Mutations in a nanobody directed at a helical face of an antitoxin domain

The surface covered by the nanobody was formed largely by helices, with hydrophobic side chains lying among charged ones. It belonged to an antitoxin Xre/MbcA/ParS-like toxin-binding domain-containing protein from Gammaproteobacteria. All structures and effects on binding described here were predicted by computation, and none was measured.

Target sequence: MQTNTLTEDPNRFQEHHSGASVDDDRRCFDIAVRMLDFWGFNDQEKAKVLGDISVSTFRRYKRGEMKRRLTADCRTRISLILGIYKALRIIFVQDMHHAKWVNNPNKRLNELSPKAVMVMGSMINLYDIRRYLDAVRN

Starting nanobody (VHH) sequence: EVKLVESGGGLVQPGGSLRLSCAASGSISSFIAVGWYRQTPGKQRDLVADIFGEDLASYGDSVKGRFTISRDNTKNTVYLQMNSLKPEDTAVYYCYGYTFSGTWYWGQGTQVTVSS

Predicted complex (target, then binder):
Amino acid sequence: MQTNTLTEDPNRFQEHHSGASVDDDRRCFDIAVRMLDFWGFNDQEKAKVLGDISVSTFRRYKRGEMKRRLTADCRTRISLILGIYKALRIIFVQDMHHAKWVNNPNKRLNELSPKAVMVMGSMINLYDIRRYLDAVRN
Amino acid sequence: EVKLVESGGGLVQPGGSLRLSCAASGSISSFIAVGWYRQTPGKQRDLVADIFGEDLASYGDSVKGRFTISRDNTKNTVYLQMNSLKPEDTAVYYCYGYTFSGTWYWGQGTQVTVSS
Repeated sequence: MQTNTLTEDPNRFQEHHSGASVDDDRRCFDIAVRMLDFWGFNDQEKAKVLGDISVSTFRRYKRGEMKRRLTADCRTRISLILGIYKALRIIFVQDMHHAKWVNNPNKRLNELSPKAVMVMGSMINLYDIRRYLDAVRN
Repeated sequence: EVKLVESGGGLVQPGGSLRLSCAASGSISSFIAVGWYRQTPGKQRDLVADIFGEDLASYGDSVKGRFTISRDNTKNTVYLQMNSLKPEDTAVYYCYGYTFSGTWYWGQGTQVTVSS
């Protein structure tokens, strides 16, 4: 058994499966991008929804060129996107109905589509869509 | 905690076929995505194929048209049908699942070797 001369971190097992690495962020980013693709977002719209990244940075990340962890803002937006998808899965049995709902004008959103609200680019816009879906489920 | 177990790997001649299976200890319908990555020694894992949601399949460029992914929710199993196998398909194939809570599950891998 080889020991590190400086430290043996007793929390090593937590870090091993915590998902706190650049690789884990890259894969989470990839999942979010696939959700947005499925809903019909283009690259400019995806970059806007994901927050403080430029379209050129977004495209680099799509190619797997991510050398730093995502910002906390971006990770939070990804979490909200996952929550929106989770809520849609509960309401609509078939995934094809998700894209229809996301793209259709909605009277409770002043005739904006959920997509139009999401691409406004504020984190509150994502939270508003998630809260809308949570209310519909209840 | 869900456990993923791959099977169906082995040695096959170029042009041959294999079918990989990935059995889950829990419901795979709870995953956002399920599928397969592969890894050759000294390289990063590459996406082979996955199913997003219920039925949205995606394929890596090098396997499109040759591989088909499917799932059987009643058996909690994901399948990868690999046809027209080439030596460059030689790798360890890992099953994966990604959940709504942001958790990645990985199998231990199954070896696929394509050689004369």

Residues were numbered sequentially along each chain, without an antibody numbering scheme. In the starting model, CDR1 and CDR2 lay against target M35 and Y85, and CDR2 also reached F38 and formed a salt bridge with R34. CDR3 stretched from target R27, C28 and I31 across to L82, Y85, K86 and R89. Each mutant was made from, and compared with, the best design so far, called the reference.

The first mutant, S29Y in CDR1 with Y96E at the base of CDR3, was predicted to bind more weakly than the starting design. The backbone of S29 had formed a hydrogen bond with target R89, while Y96 had only grazed R34. The mutant could not be placed on the target with confidence, so its contacts offered no explanation, and both mutations were dropped.

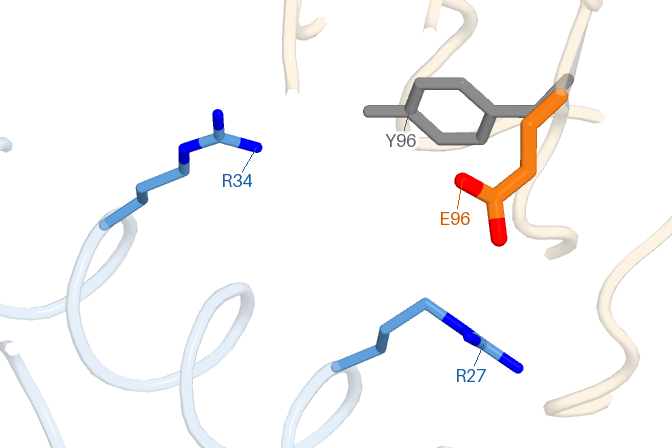
Y96E near target R27 and R34, with the mutant overlaid on the starting pose, the old side chain in gray, the new one in orange and target residues in blue. The close-ups each come from a single predicted structure, whose polar contacts are dashed; the description keeps to bonds found in a majority of the models.

F52I, in CDR2, was predicted to bind much more tightly. The phenylalanine had rested on target M35, F38 and Y85, whereas the isoleucine lay against I31 and R34. The nanobody shifted, and its framework residue Q108 reached target F13. A compact, branched side chain probably let the loop settle against this helix in a way the ring had not allowed. This mutant became the reference.

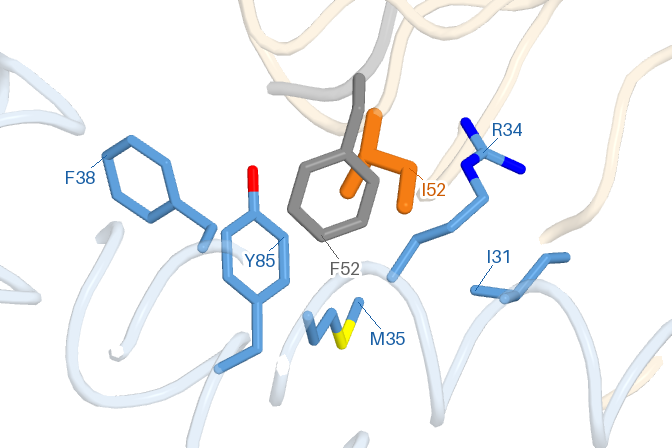
F52I with target I31, R34, M35, F38 and Y85.

Combining I52T with G102R in CDR3 was predicted to be deleterious. T52 hydrogen-bonded to target R34 and touched M35, but gave up the isoleucine's packing on I31, which binder A33 now contacted. G102 had made a backbone hydrogen bond with target G19, whereas R102 only brushed H17 and S79, and Q108 left F13. Either a more polar residue 52 or a large, poorly engaged cation at 102 could have been responsible.

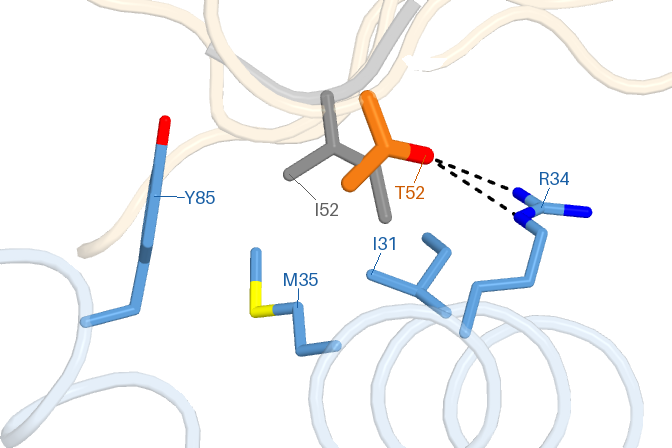
I52T with target I31, R34, M35 and Y85.

The CDR2 pair G53F and S58D came out behind in the prediction. Both original residues had been marginal to the interface. F53 packed on target M35, L82, Y85, K86 and R89 and bonded to R89 through its backbone, while D58 formed salt bridges with R27 and R34. However, the pose moved: binder D50 switched from R34 to R27, D55 paired with R89, I52 lost R34, and S29 lost its bond to R89. The new contacts apparently did not repay the disruption of the old ones.

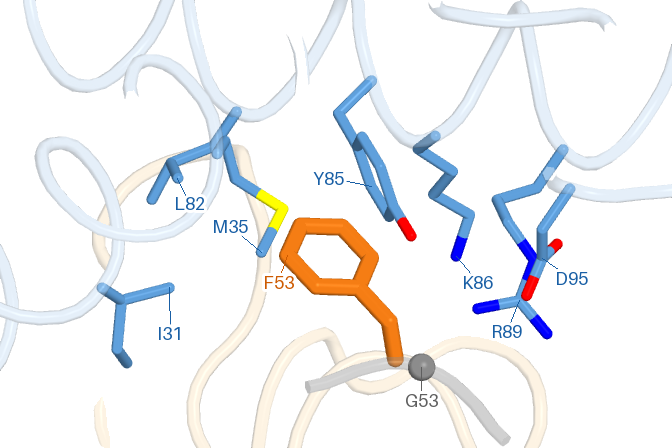
G53F with target I31, M35, L82, Y85, K86, R89 and D95.

D50V in CDR2, together with Y105H in CDR3, was predicted to bind much more weakly. D50 had supplied the salt bridge to target R34, and Y105 had rested on H16. No reliable pose emerged for the mutant. Valine cannot pair with an arginine, which made the loss of that bridge a plausible cause, although Y105H may have contributed.

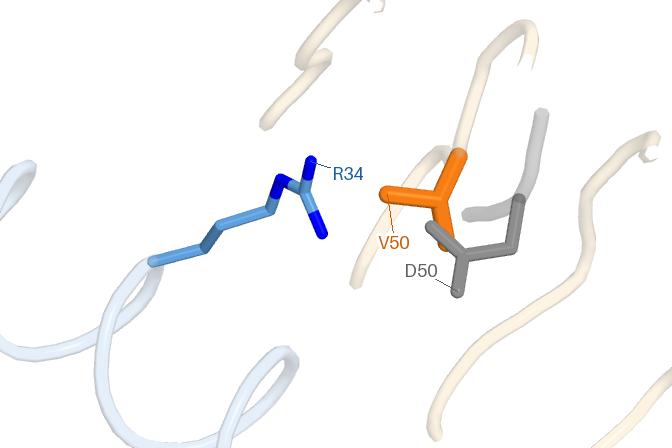
D50V with target R34.

With D55H in CDR2 and W104F in CDR3, the nanobody came out ahead in the prediction. D55 had sat close to the like charge of target D95, and H55 merely skimmed that residue. W104 had packed on target H17, D24, R27 and C28, with a backbone hydrogen bond to H17. The smaller F104 left H17, kept the other partners and added I31, while Q108 lost F13. Relief of repulsion and a better seated ring were both reasonable explanations, and the two mutations entered the reference together.

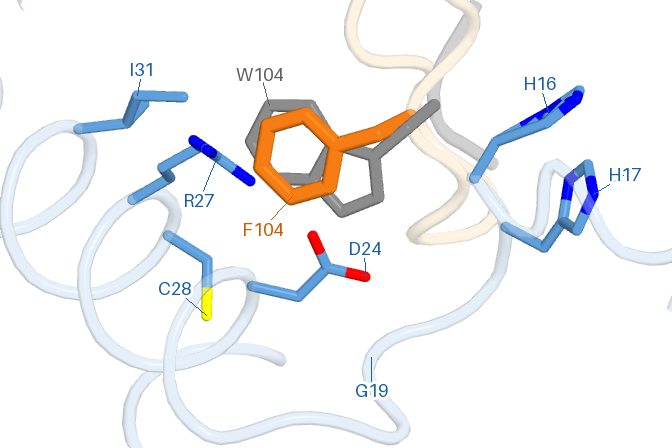
W104F with target H16, H17, G19, D24, R27, C28 and I31.

The CDR3 mutations Y98F and G102M were predicted to be beneficial. Residue 98 lay on target C28, I31 and L82 with or without its hydroxyl. G102 had by then only a glancing contact with S18, but M102 reached C28, R75, I78, S79 and L82, and binder F100 also gained L82. Flexible and nonpolar, methionine seemed well suited to filling this space between helices, though the pairing left its share of the gain uncertain. Both mutations were carried forward.

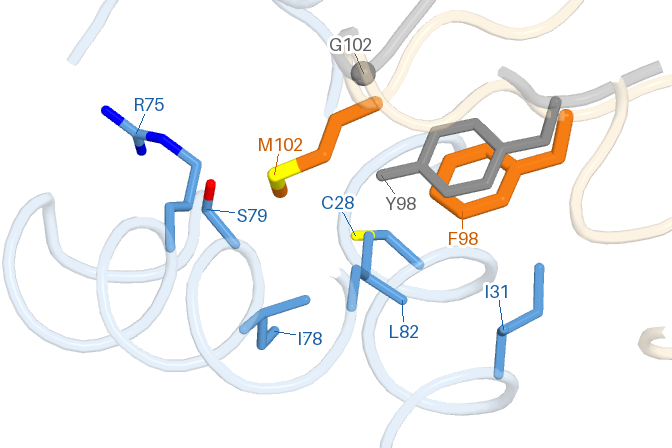
Y98F and G102M with target C28, I31, R75, I78, S79 and L82.

L56I, in CDR2, was predicted to be neutral. Both isomers packed on target F38, suggesting that this contact was indifferent to where the side chain branched. The backbone of binder E54 gained a hydrogen bond to D95, but the reference stayed as it was.

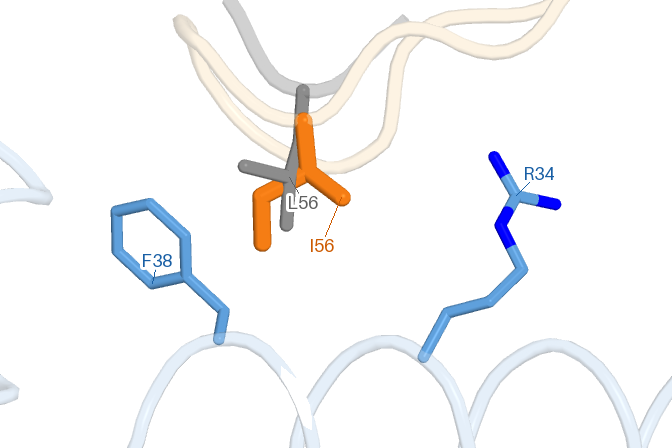
L56I with target R34 and F38.

H55N left the predicted binding essentially unchanged. Like histidine, asparagine hardly met target D95. The pose shifted, with binder E54 gaining a backbone bond to D95 and F100 losing L82. The two residues appeared interchangeable at this edge of CDR2, perhaps because neither set a negative charge beside D95.

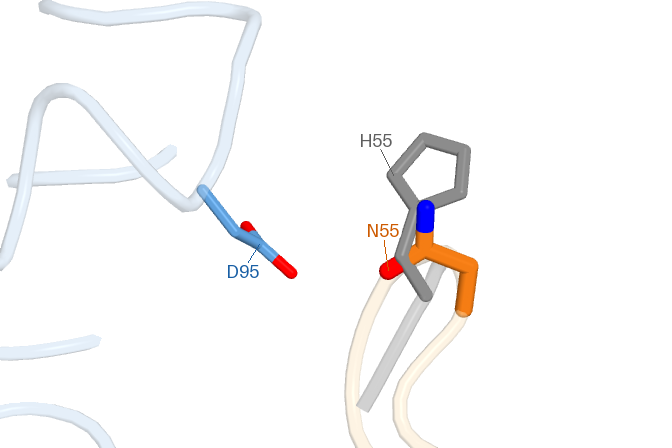
H55N with target D95.

The CDR2 mutant carrying E54R and L56I came out level in the prediction. E54 had scarcely touched target Y85. R54 formed a salt bridge and a backbone hydrogen bond with D95, bonded to the backbone of R89, F92 and V93, and packed along R89, V93 and D95, while I56 stayed on F38. The nearby positive charge of R89 and the cost of immobilizing and desolvating an arginine may have cancelled these gains.

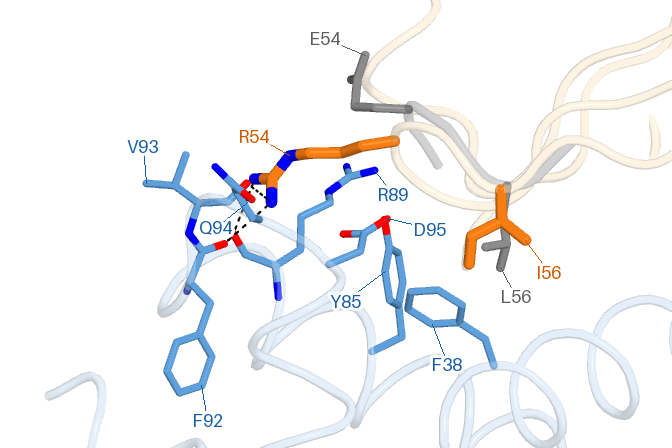
E54R and L56I with target F38, Y85, R89, F92, V93, Q94 and D95.

F100Y with T103R, both in CDR3, was also predicted to be neutral. F100 had lain across target L82, Y85 and K86, of which Y100 kept only K86 while adding a hydrogen bond to R89. T103 had no stable partner, and R103 just reached S18. Binder M102 lost C28. The polar contact may have roughly offset the reduced packing.

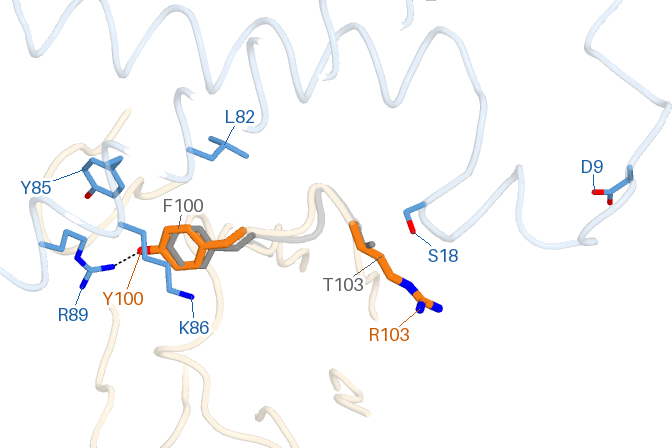
F100Y and T103R with target D9, S18, L82, Y85, K86 and R89.

For F98Y with F100W, in the same loop, the prediction was again little changed. The restored tyrosine kept target C28, I31 and L82. W100 held K86 but not L82 or Y85, and binder I52 picked up Y85. This tolerance of the hydroxyl at 98 suggested, without proving it, that the earlier gain had come mainly from G102M.

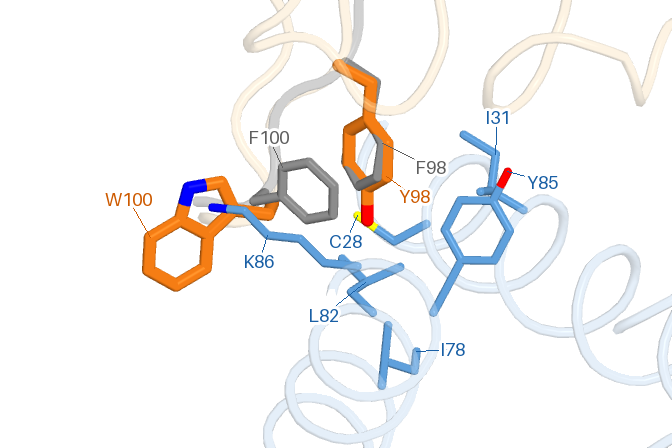
F98Y and F100W with target C28, I31, I78, L82, Y85 and K86.

F100Y on its own was predicted to bind about as tightly as the reference. The tyrosine retained target L82 and K86 and exchanged packing on Y85 for a hydrogen bond to R89. In the shifted pose, binder I32 met M35 and I52 met Y85. Position 100, where hydrophobic surface bordered basic residues, thus seemed to accept different aromatic rings.

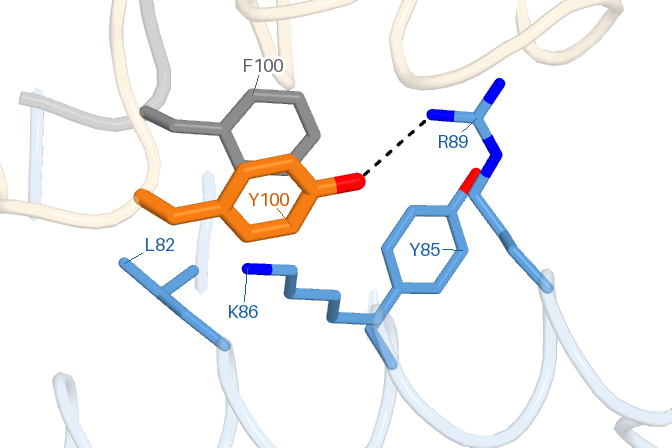
F100Y with target L82, Y85, K86 and R89.

Pairing L56I with T103R made no appreciable difference to predicted binding. Residue 56 remained on target F38, and neither threonine nor arginine at 103 found a lasting partner, as would fit a side chain facing solvent. Framework residue Y37 gained a hydrogen bond to target R27. Like the other neutral mutants, this one was not retained.

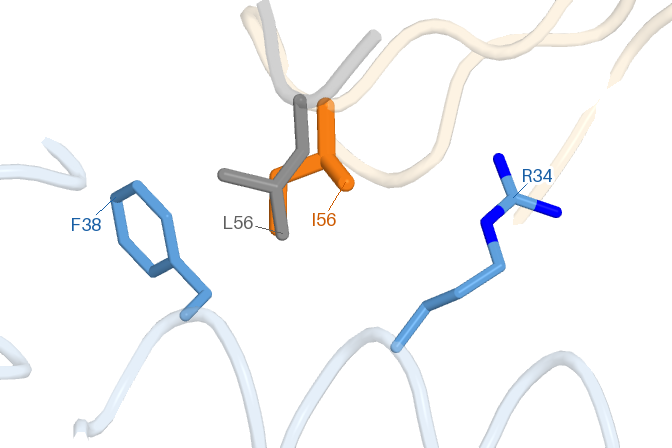
L56I with target R34 and F38.

F100W with F104K, both in CDR3, fell far behind in the prediction. W100 preserved the packing on target L82, Y85 and K86. K104, however, replaced the ring's packing on D24, R27, C28 and I31 with a salt bridge to D24. As the pose moved, binder I32 and F98 lost L82 and M102 lost I78, while I32 gained I31, I52 gained Y85 and D50 paired with R27. Because F100W had been tolerated alongside F98Y, the lysine was the likelier cause, its charge being a poor substitute for an aromatic anchor.

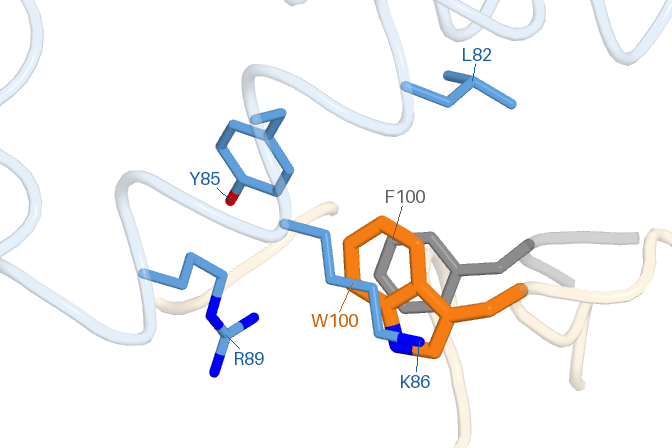
F100W with target L82, Y85, K86 and R89.

M102Y, in CDR3, was predicted to bind more weakly. The tyrosine stayed on target S79 and L82 and hydrogen-bonded to the S79 backbone, but lost the methionine's contacts with C28, R75 and I78. Binder F100 lost L82, while F31 gained a backbone bond to R89. A rigid ring probably could not follow the recess that methionine had filled, and the mutation was discarded.

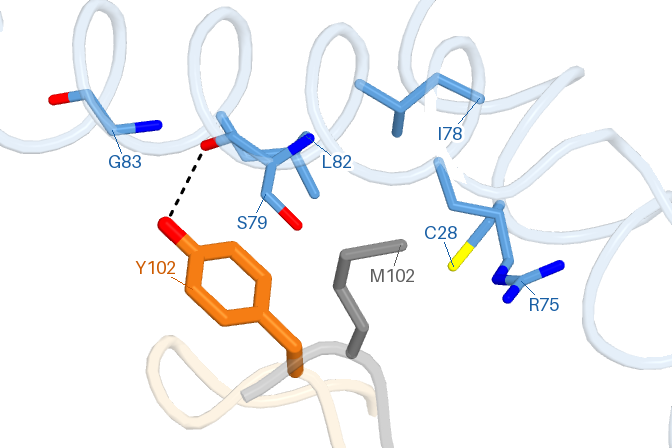
M102Y with target C28, R75, I78, S79, L82 and G83.

The best design overall carried F52I, D55H, Y98F, G102M and W104F. It had a confidently modelled interface and was predicted to bind much more tightly than the starting nanobody.

Final nanobody sequence: EVKLVESGGGLVQPGGSLRLSCAASGSISSFIAVGWYRQTPGKQRDLVADIIGEHLASYGDSVKGRFTISRDNTKNTVYLQMNSLKPEDTAVYYCYGFTFSMTFYWGQGTQVTVSS

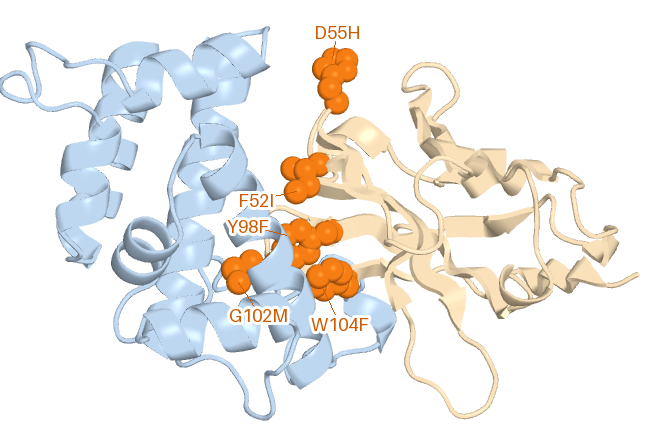
The final complex, with the target in pale blue, the nanobody in pale orange and the side chains that differ from the start as orange spheres.

Taken together, the predictions favored well-fitted nonpolar side chains over the target patch around C28, I31, I78 and L82. In CDR3 this meant a flexible methionine at 102, phenylalanine at 104 against target D24, R27, C28 and I31, and aromatic residues at 98 and 100, where the choice of ring mattered little. In CDR2 they favored isoleucine at 52 against target I31 and R34, leucine or isoleucine at 56 on F38, and probably an aspartate at 50 to pair with R34 and an uncharged residue at 55 near D95. Binder I32 on target L82, and framework Y37 and W106 on R27, completed the interface. The predictions argued against large rings at 52 and 102 and, less directly because the mutations came in pairs, against a positive charge at 102 or 104, threonine at 52, and bulk at 53 combined with an acid at 58. Additional hydrogen bonds and salt bridges at the rim brought no predicted benefit, and those gained at the expense of central packing tended to accompany weaker predicted binding.